# Designing a minibinder for a RelE/ParE toxin

The target is a type II toxin-antitoxin system RelE/ParE family toxin from Roseospira navarrensis.

Target sequence: MRGRGRSRRSPVAESALRWASPALKALKAMPNPVRETVSFALVQARMGLTHLKAKPMKGLGPGVFEVALTHKGDAYRLIYTTRVEGVVFVAHCFVKKSTSGIKTPKHIIDAAEQRLKNF

Starting binder: MSELVEHILNAAEHLPESSKKEFDDEMAELVLKIAEAMKGAKSAEEARERMKKVLRETSGNTEVDKRAERFIELFFEIAEILEKEQ

Folding the sequences together gives this model.
């Protein structure tokens, strides 16, 4: 019997959850249904899973995801990364008003990039 | 407190449709069963007691039970963070 008893007996490791302070503040201000979906996505990310609404953000490199959902006509977005092993870092959380168009605004992407670098 | 329980219930109801197939159907069913038992709990402590009762009635030490419990606890942790004042 070939076993690595040590690795199999290790506790299931979940990633630590870290926040850019403005992202946490923004999420606290969002409607409950948005917070619930985001929480579910973050729990999945911490357990090494990926929520169906979490899509890779190709322009920001591997391990960066955007959760997108709509509530009462407004588009909500959360940007997080798993780039650092053992850490889920929430870089940005924001609302796109229905008049903003479809794409994530460039200044939001730039803010997320800056927070990813300074994390 | 009832907001914490509602948070978990709502998340559990969407678990099958929000996860890829690799998310264990058995775990998802157990998470939902735990969430149903938590209905009406007045505190996080009471909710956890109800979760422990459900887990004792299954097998208590299976990998599925542990993953379901951990999933629920992580929801509690995040919900508490979001409910805290600055």
């Amino acid at each position: 019997m070939r076993g690595r008893g040590r690795s199999r007996r290790s506790p299931v490791a979940e990633s630590a959850l870290r926040w850019a302070s403005p992202a946490l503040k923004a999420l606290k201000a969002m409607p409950n249904p948005v917070r619930e979906t985001v929480s579910f996505a973050l729990v999945q990310a911490r357990m090494g899973l990926t929520h169906l609404k979490a899509k890779p953000m190709k322009g920001l490199g591997p391990g960066v995801f955007e959760v997108a959902l709509t509530h009462k006509g407004d588009a909500y977005r959360l940007i997080y990364t798993t780039r650092v092993e053992g850490v889920v870092f929430v870089a940005h959380c924001f609302v796109k008003k229905s008049t903003s168009g479809i794409k994530t605004p460039k200044h939001i992407i730039d803010a997320a990039e800056q927070r990813l670098k300074n994390f | 407190m009832s907001e914490l329980v509602e948070h978990i219930l709502n998340a559990a109801e969407h678990l099958p449709e929000s996860s890829k197939k690799e998310f264990d159907d058995e775990m998802a069913e157990l998470v939902l069963k735990i969430a149903e038992a938590m209905k009406g709990a007045k505190s996080a402590e009471e909710a956890r007691e109800r979760m422990k009762k459900v887990l004792r009635e299954t097998s208590g030490n299976t990998e599925v039970d542990k993953r379901a419990e951990r999933f629920i606890e992580l929801f509690f942790e995040i919900a508490e963070i979001l409910e805290k004042e600055q």

Every structure and binding outcome here comes from computation rather than experiment.

## Step 1

Problem: Binder L15 touches target F40, and binder E17 grazes target L52. Does predicted binding survive L to H at position 15 and E to V at position 17?

Solution: Yes, essentially intact. H15 hydrogen-bonds to target T37 and V17 meets target Q44, without net benefit. The starting design remains our baseline.

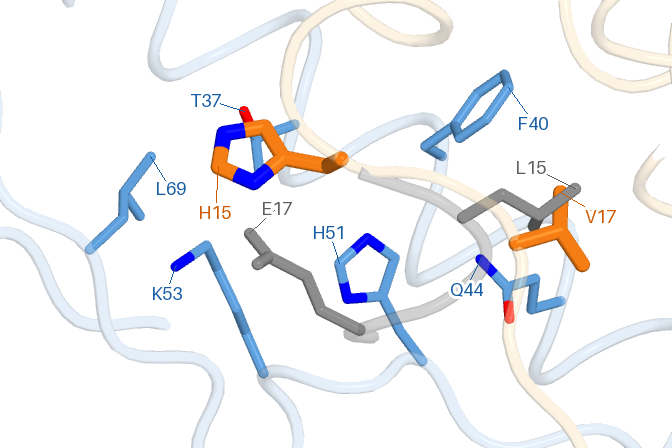
L to H at 15 and E to V at 17 near target T37 and Q44, with old side chains gray, new ones orange and target residues blue. Only one of the repeated predictions is pictured each time, with dashes for its possible hydrogen bonds; only those that persist from model to model count as bonds in the text.

## Step 2

Problem: Binder R70 and E83 form salt bridges with target E14 and R35, respectively. Do R to Y at position 70 and E to K at position 83 make a stronger partner?

Solution: No, a far weaker one is predicted, with no reliable placement. Losing both charge pairs may be responsible.

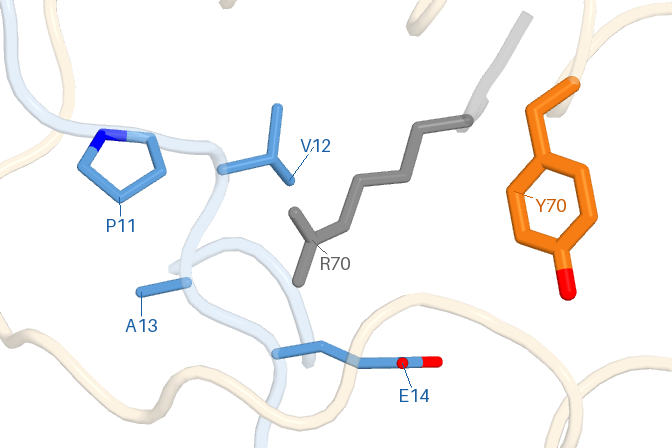
R to Y at 70 near target E14.

## Step 3

Problem: Binder E17 grazes target L52, and binder I81 touches target L24. How do E to F at position 17 and I to Y at position 81 affect binding?

Solution: Modelled binding roughly matches the baseline, which stays. F17 reaches target L49 and Y81 adds target W19, but packing lost elsewhere may cancel these gains.

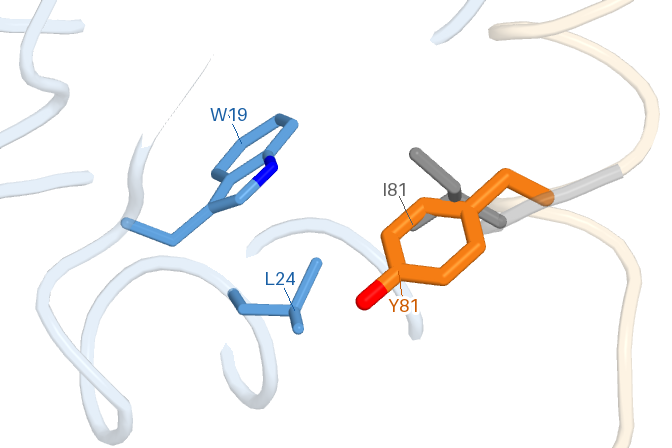
I to Y at 81 near target W19 and L24.

## Step 4

Problem: Binder L15 touches target F40, R70 pairs with target E14, and L74 lies against target E14, V43, R46 and M47. Are L to M at position 15, R to Y at position 70 and L to E at position 74 an upgrade or a downgrade?

Solution: A large predicted downgrade, with no trustworthy complex. Removing a positive charge and adding a negative one near target E14 is plausibly costly.

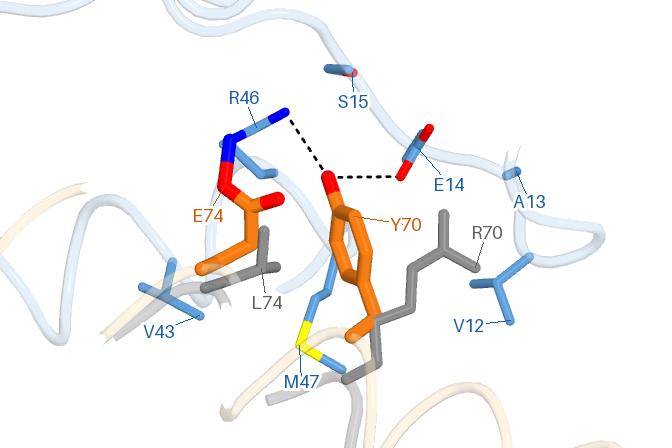
L to E at 74 and R to Y at 70 near target E14 and R46.

## Step 5

Problem: Binder H7 touches target E36, H14 grazes target F40, and E83 pairs with target R35. Does predicted binding survive H to F at position 7, H to Q at position 14 and E to L at position 83?

Solution: Yes, and it improves, making this the baseline. F7 covers target R35, E36 and S39, while Q14 hydrogen-bonds to target T37. Together these may outweigh the lost salt bridge.

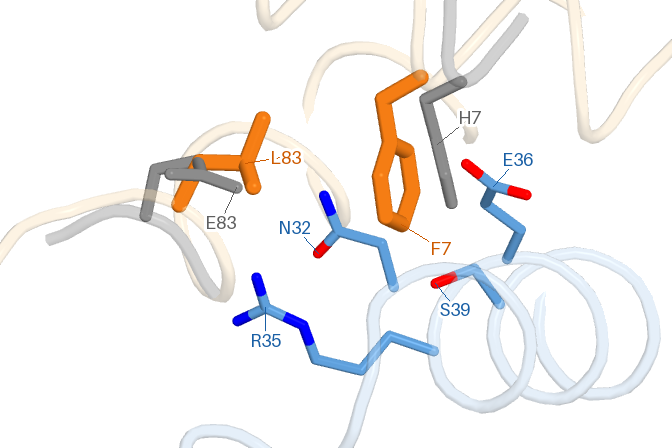
H to F at 7 and E to L at 83 near target R35 and E36.

## Step 6

Problem: Binder F7 covers target R35, E36 and S39; F71 contacts target F40, V43 and M47. Do F to Y at position 7 and F to K at position 71 make a stronger partner?

Solution: No, a much weaker one is predicted. Y7 adds hydrogen bonds, but K71 loses target F40, and binder N10 loses its bond to target E36. Charge probably suits the hydrophobic patch poorly.

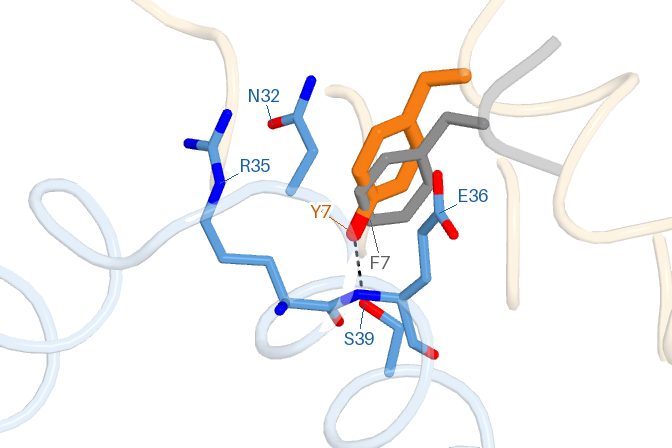
F to Y at 7 near target R35, E36 and S39.

## Step 7

Problem: Binder Q14 bonds to target T37; I78 nestles among target L17, W19, S39 and L42. How do Q to N at position 14 and I to W at position 78 affect binding?

Solution: Computed binding is far weaker. N14 loses steady contact, and W78 trades target L42 for L27. The amide may be too short, the ring too bulky, or both.

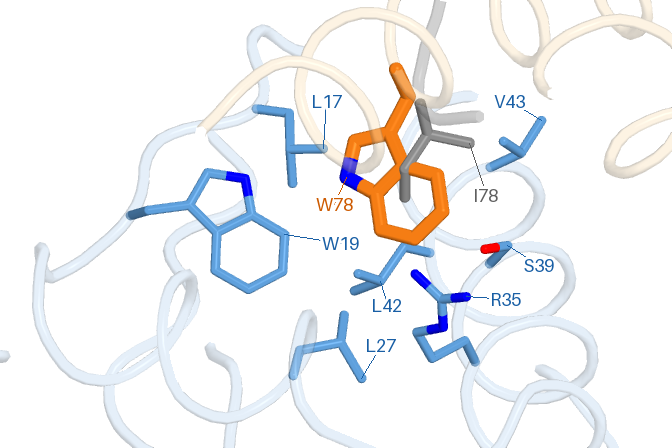
I to W at 78 near target W19, L27 and L42.

## Step 8

Problem: Binder N10 hydrogen-bonds to target E36, and M27 brushes target M47. Are N to H at position 10 and M to F at position 27 an upgrade or a downgrade?

Solution: Neither; the prediction moves sideways and the baseline stays. H10 keeps the hydrogen bond, apparently standing in for asparagine, while F27 makes no lasting contact.

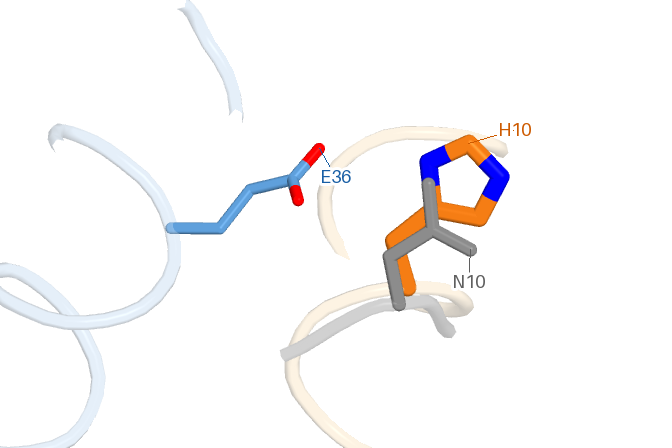
N to H at 10 near target E36.

## Step 9

Problem: Binder E3 grazes target N32; L74 contacts target E14, V43, R46 and M47. Does predicted binding survive E to Y at position 3 and L to M at position 74 intact?

Solution: No, it weakens. Y3 has no steady partner and M74 keeps the same neighbours, so the contacts leave this unexplained.

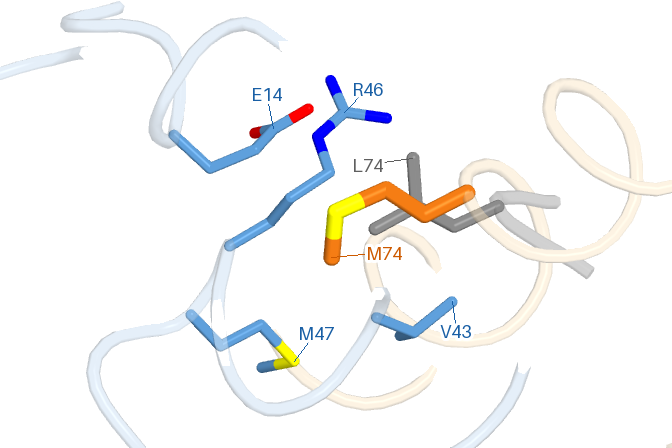
L to M at 74 near target V43 and M47.

## Step 10

Problem: Binder Q14 bonds to target T37, and S19 skims target F40 and Q44. Do Q to F at position 14 and S to N at position 19 make a stronger partner?

Solution: No, a weaker one is expected. F14 touches only target F40, and N19 nothing consistently. Losing the hydrogen bond may matter.

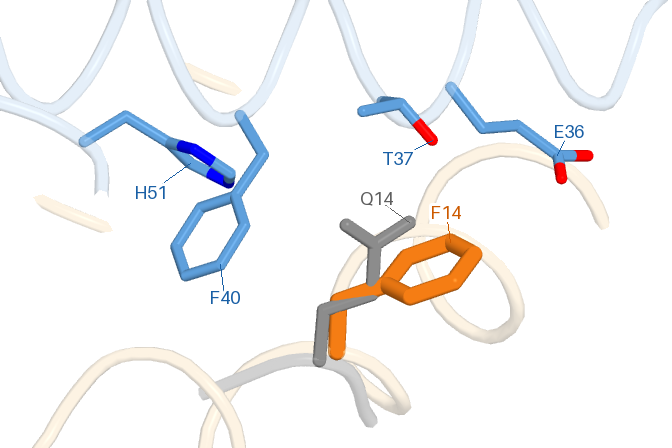
Q to F at 14 near target T37 and F40.

## Step 11

Problem: Binder L15 touches target F40, and K84 brushes target K28. How do L to F at position 15 and K to A at position 84 affect binding?

Solution: Predicted binding is about the same, so neither is kept. F15 still meets target F40, suggesting a tolerant position, and A84 makes a backbone hydrogen bond with target K28.

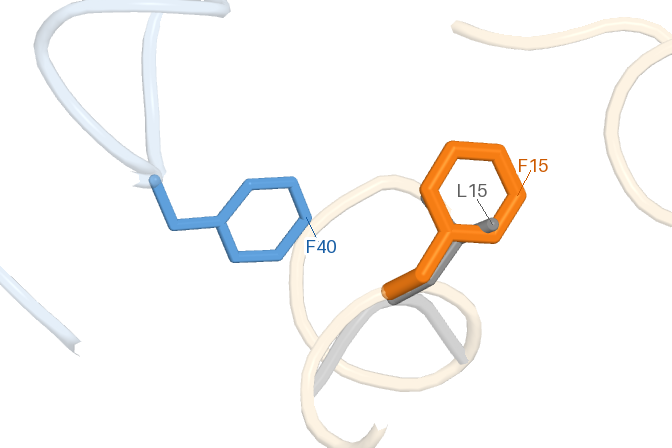
L to F at 15 near target F40.

## Step 12

Problem: Binder E22 skims target L49 and T50; L74 contacts target E14, V43, R46 and M47. Are E to K at position 22 and L to E at position 74 an upgrade or a downgrade?

Solution: A predicted downgrade. K22 remains peripheral. E74 gains a salt bridge to target R46 but leaves target E14 and M47, and binder R70 loses its bridge. The new charge pair apparently cannot repay those losses.

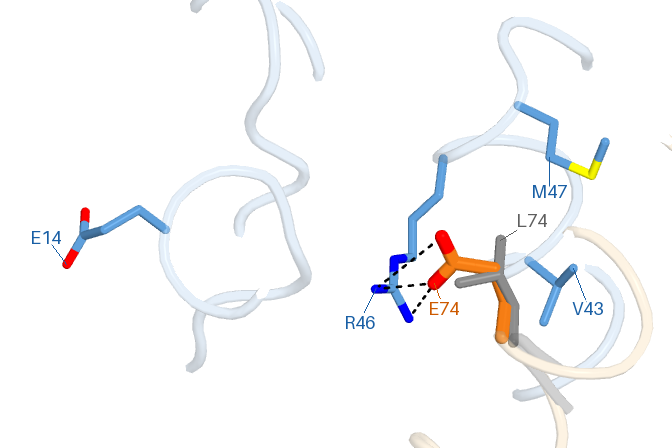
L to E at 74 near target E14 and R46.

## Step 13

Problem: Binder S19 skims target F40 and Q44, and R70 pairs with target E14. Does predicted binding survive S to D at position 19 and R to Q at position 70?

Solution: Yes, about intact; the baseline stays. D19 touches target L52, while Q70 hydrogen-bonds to target E14 and meets V12 and M47 there. The salt bridge seems replaceable.

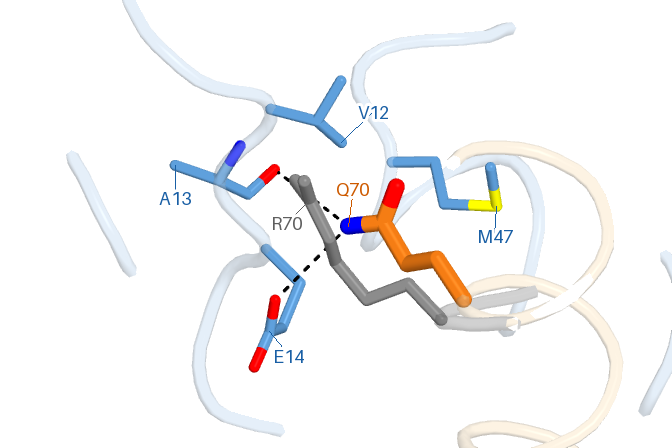
R to Q at 70 near target V12, E14 and M47.

## Step 14

Problem: Binder F7 covers target R35, E36 and S39; F75 contacts target S39, F40 and V43; I81 touches target L24. Do F to R at position 7, F to I at position 75 and I to A at position 81 make a stronger partner?

Solution: No, a far weaker one is predicted, without a dependable pose. Too much hydrophobic packing probably disappears, though no single mutation can be blamed.

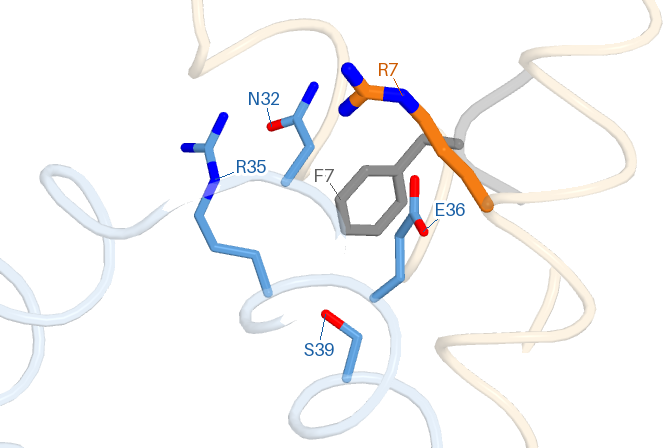
F to R at 7 near target R35 and E36.

## Step 15

Problem: Binder L15 touches target F40, while D65 has no steady target contact. How do L to N at position 15 and D to K at position 65 affect binding?

Solution: The variant is predicted to bind more tightly and becomes the baseline. N15 hydrogen-bonds to target H51, and binder S18 to target Q44 and the L52 backbone. This network may help, although K65, still without contact, could contribute indirectly.

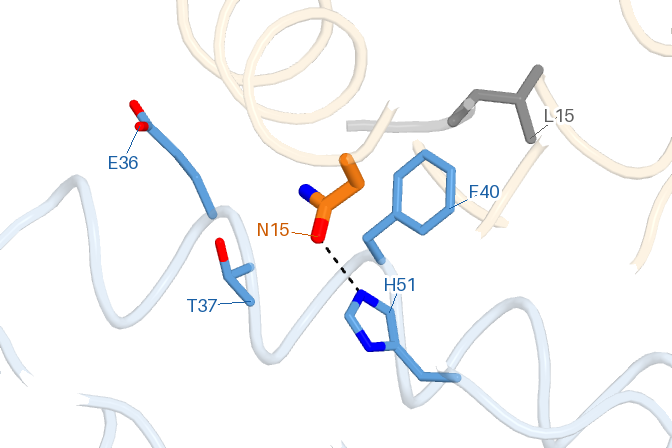
L to N at 15 near target F40 and H51.

## Step 16

Problem: Binder F7 covers target R35, E36 and S39, and R67 touches target M47. Are F to R at position 7 and R to W at position 67 an upgrade or a downgrade?

Solution: A steep computed downgrade. W67 keeps target M47. R7 bonds to target N32 but sits near target R35, and binder N10 loses target E36. Repulsion between the arginines is a likely factor.

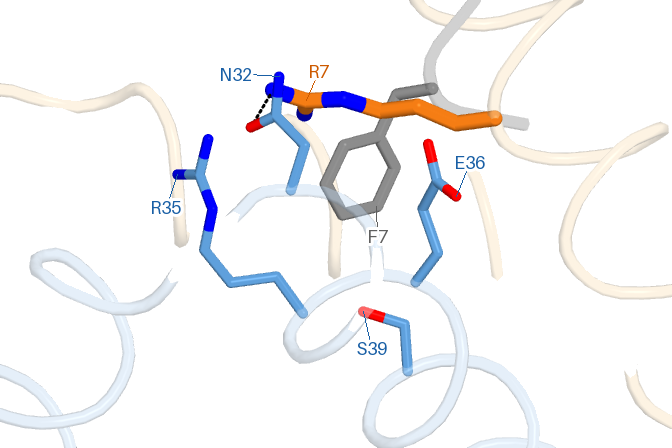
F to R at 7 near target N32 and R35.

## Step 17

Problem: Binder E22 touches target L49 and T50, R70 pairs with target E14, and L82 rests on target L27. Does predicted binding survive E to Y at position 22, R to W at position 70 and L to A at position 82 intact?

Solution: No, it weakens. Y22 bonds to the target T50 backbone, but W70 loses target E14 and A82 loses target L27, which probably costs more.

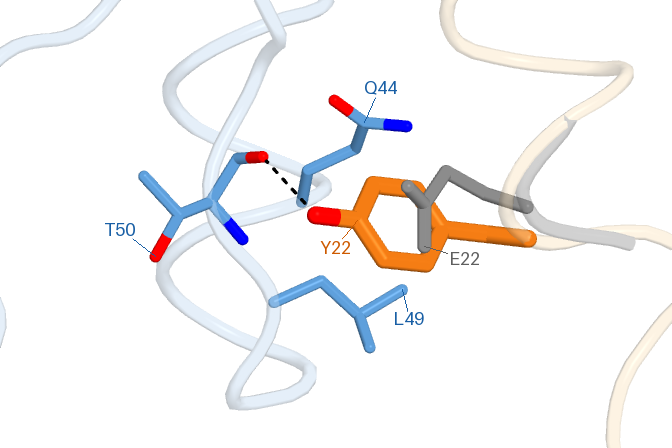
E to Y at 22 near target Q44, L49 and T50.

## Step 18

Problem: Binder N10 hydrogen-bonds to target E36, which binder A11 also touches. Do N to L at position 10 and A to N at position 11 make a stronger partner?

Solution: No, a much weaker one is predicted. L10 loses contact, N11 meets target F40 instead, and binder Q14 also loses a bond to target E36. That glutamate looks like an important anchor.

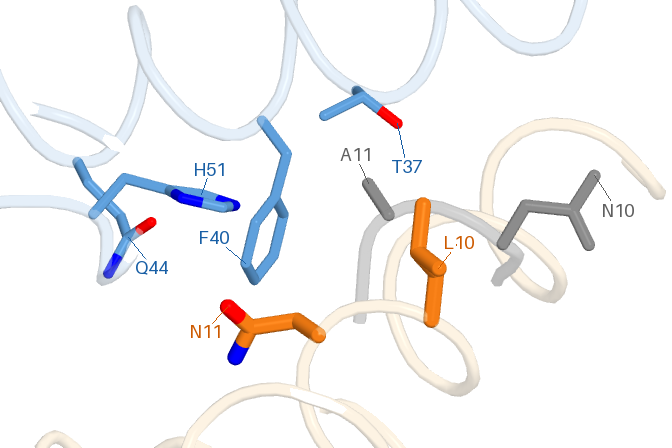
N to L at 10 and A to N at 11 with target T37 and F40.

## Step 19

Problem: Binder N15 bonds to target H51, and S18 to target Q44 and the L52 backbone. How do N to V at position 15 and S to Q at position 18 affect binding?

Solution: Modelled binding is tighter, and both mutations are kept. V15 touches target F40. Q18 retains serine's bonds and adds packing against target F40 and L52, while binder Q14 now bonds to target H51. The longer residue at 18 may complement the compact valine.

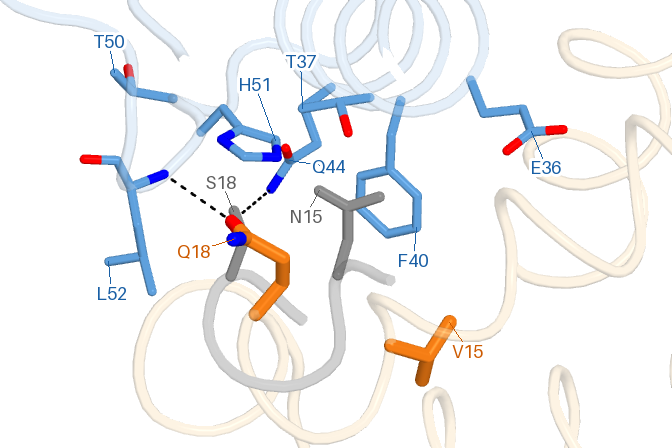
N to V at 15 and S to Q at 18 near target F40, Q44 and L52.

## What the predictions favor

The best design combines steps 5, 15 and 19, and is predicted to bind far better than the start, with a confidently modelled interface.

Final binder: MSELVEFILNAAEQVPEQSKKEFDDEMAELVLKIAEAMKGAKSAEEARERMKKVLRETSGNTEVKKRAERFIELFFEIAEILLKEQ

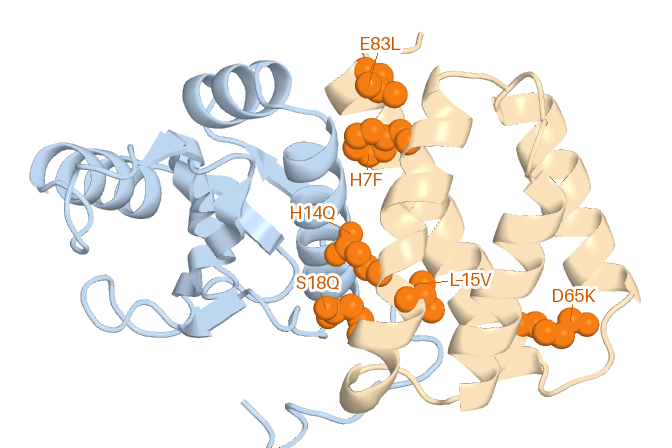
The final complex, with the target pale blue, the binder pale orange and mutated side chains as orange spheres.

On binder helix 4, the predictions favor a hydrophobic face: F71, L74 and F75 over the patch formed by target F40, V43 and M47, then I78, I81 and L82 along target W19, L42, L24 and L27. At its edge, binder E77 pairs with target R46, and position 70 suits arginine or glutamine reaching target E14.

On helix 1, they favor phenylalanine at 7, a hydrogen-bond donor at 10 beside a small A11 for target E36, and glutamines at 14 and 18 that both pack and bond around target F40, Q44, H51 and L52. Position 15 tolerates varied side chains.

Since mutations always come in groups here, the warnings are inferences: avoid arginine at 7, charge at 71 or 74, aromatics at 70, extra bulk at 78, trimming the hydrophobic face, and giving up hydrogen bonding to target E36.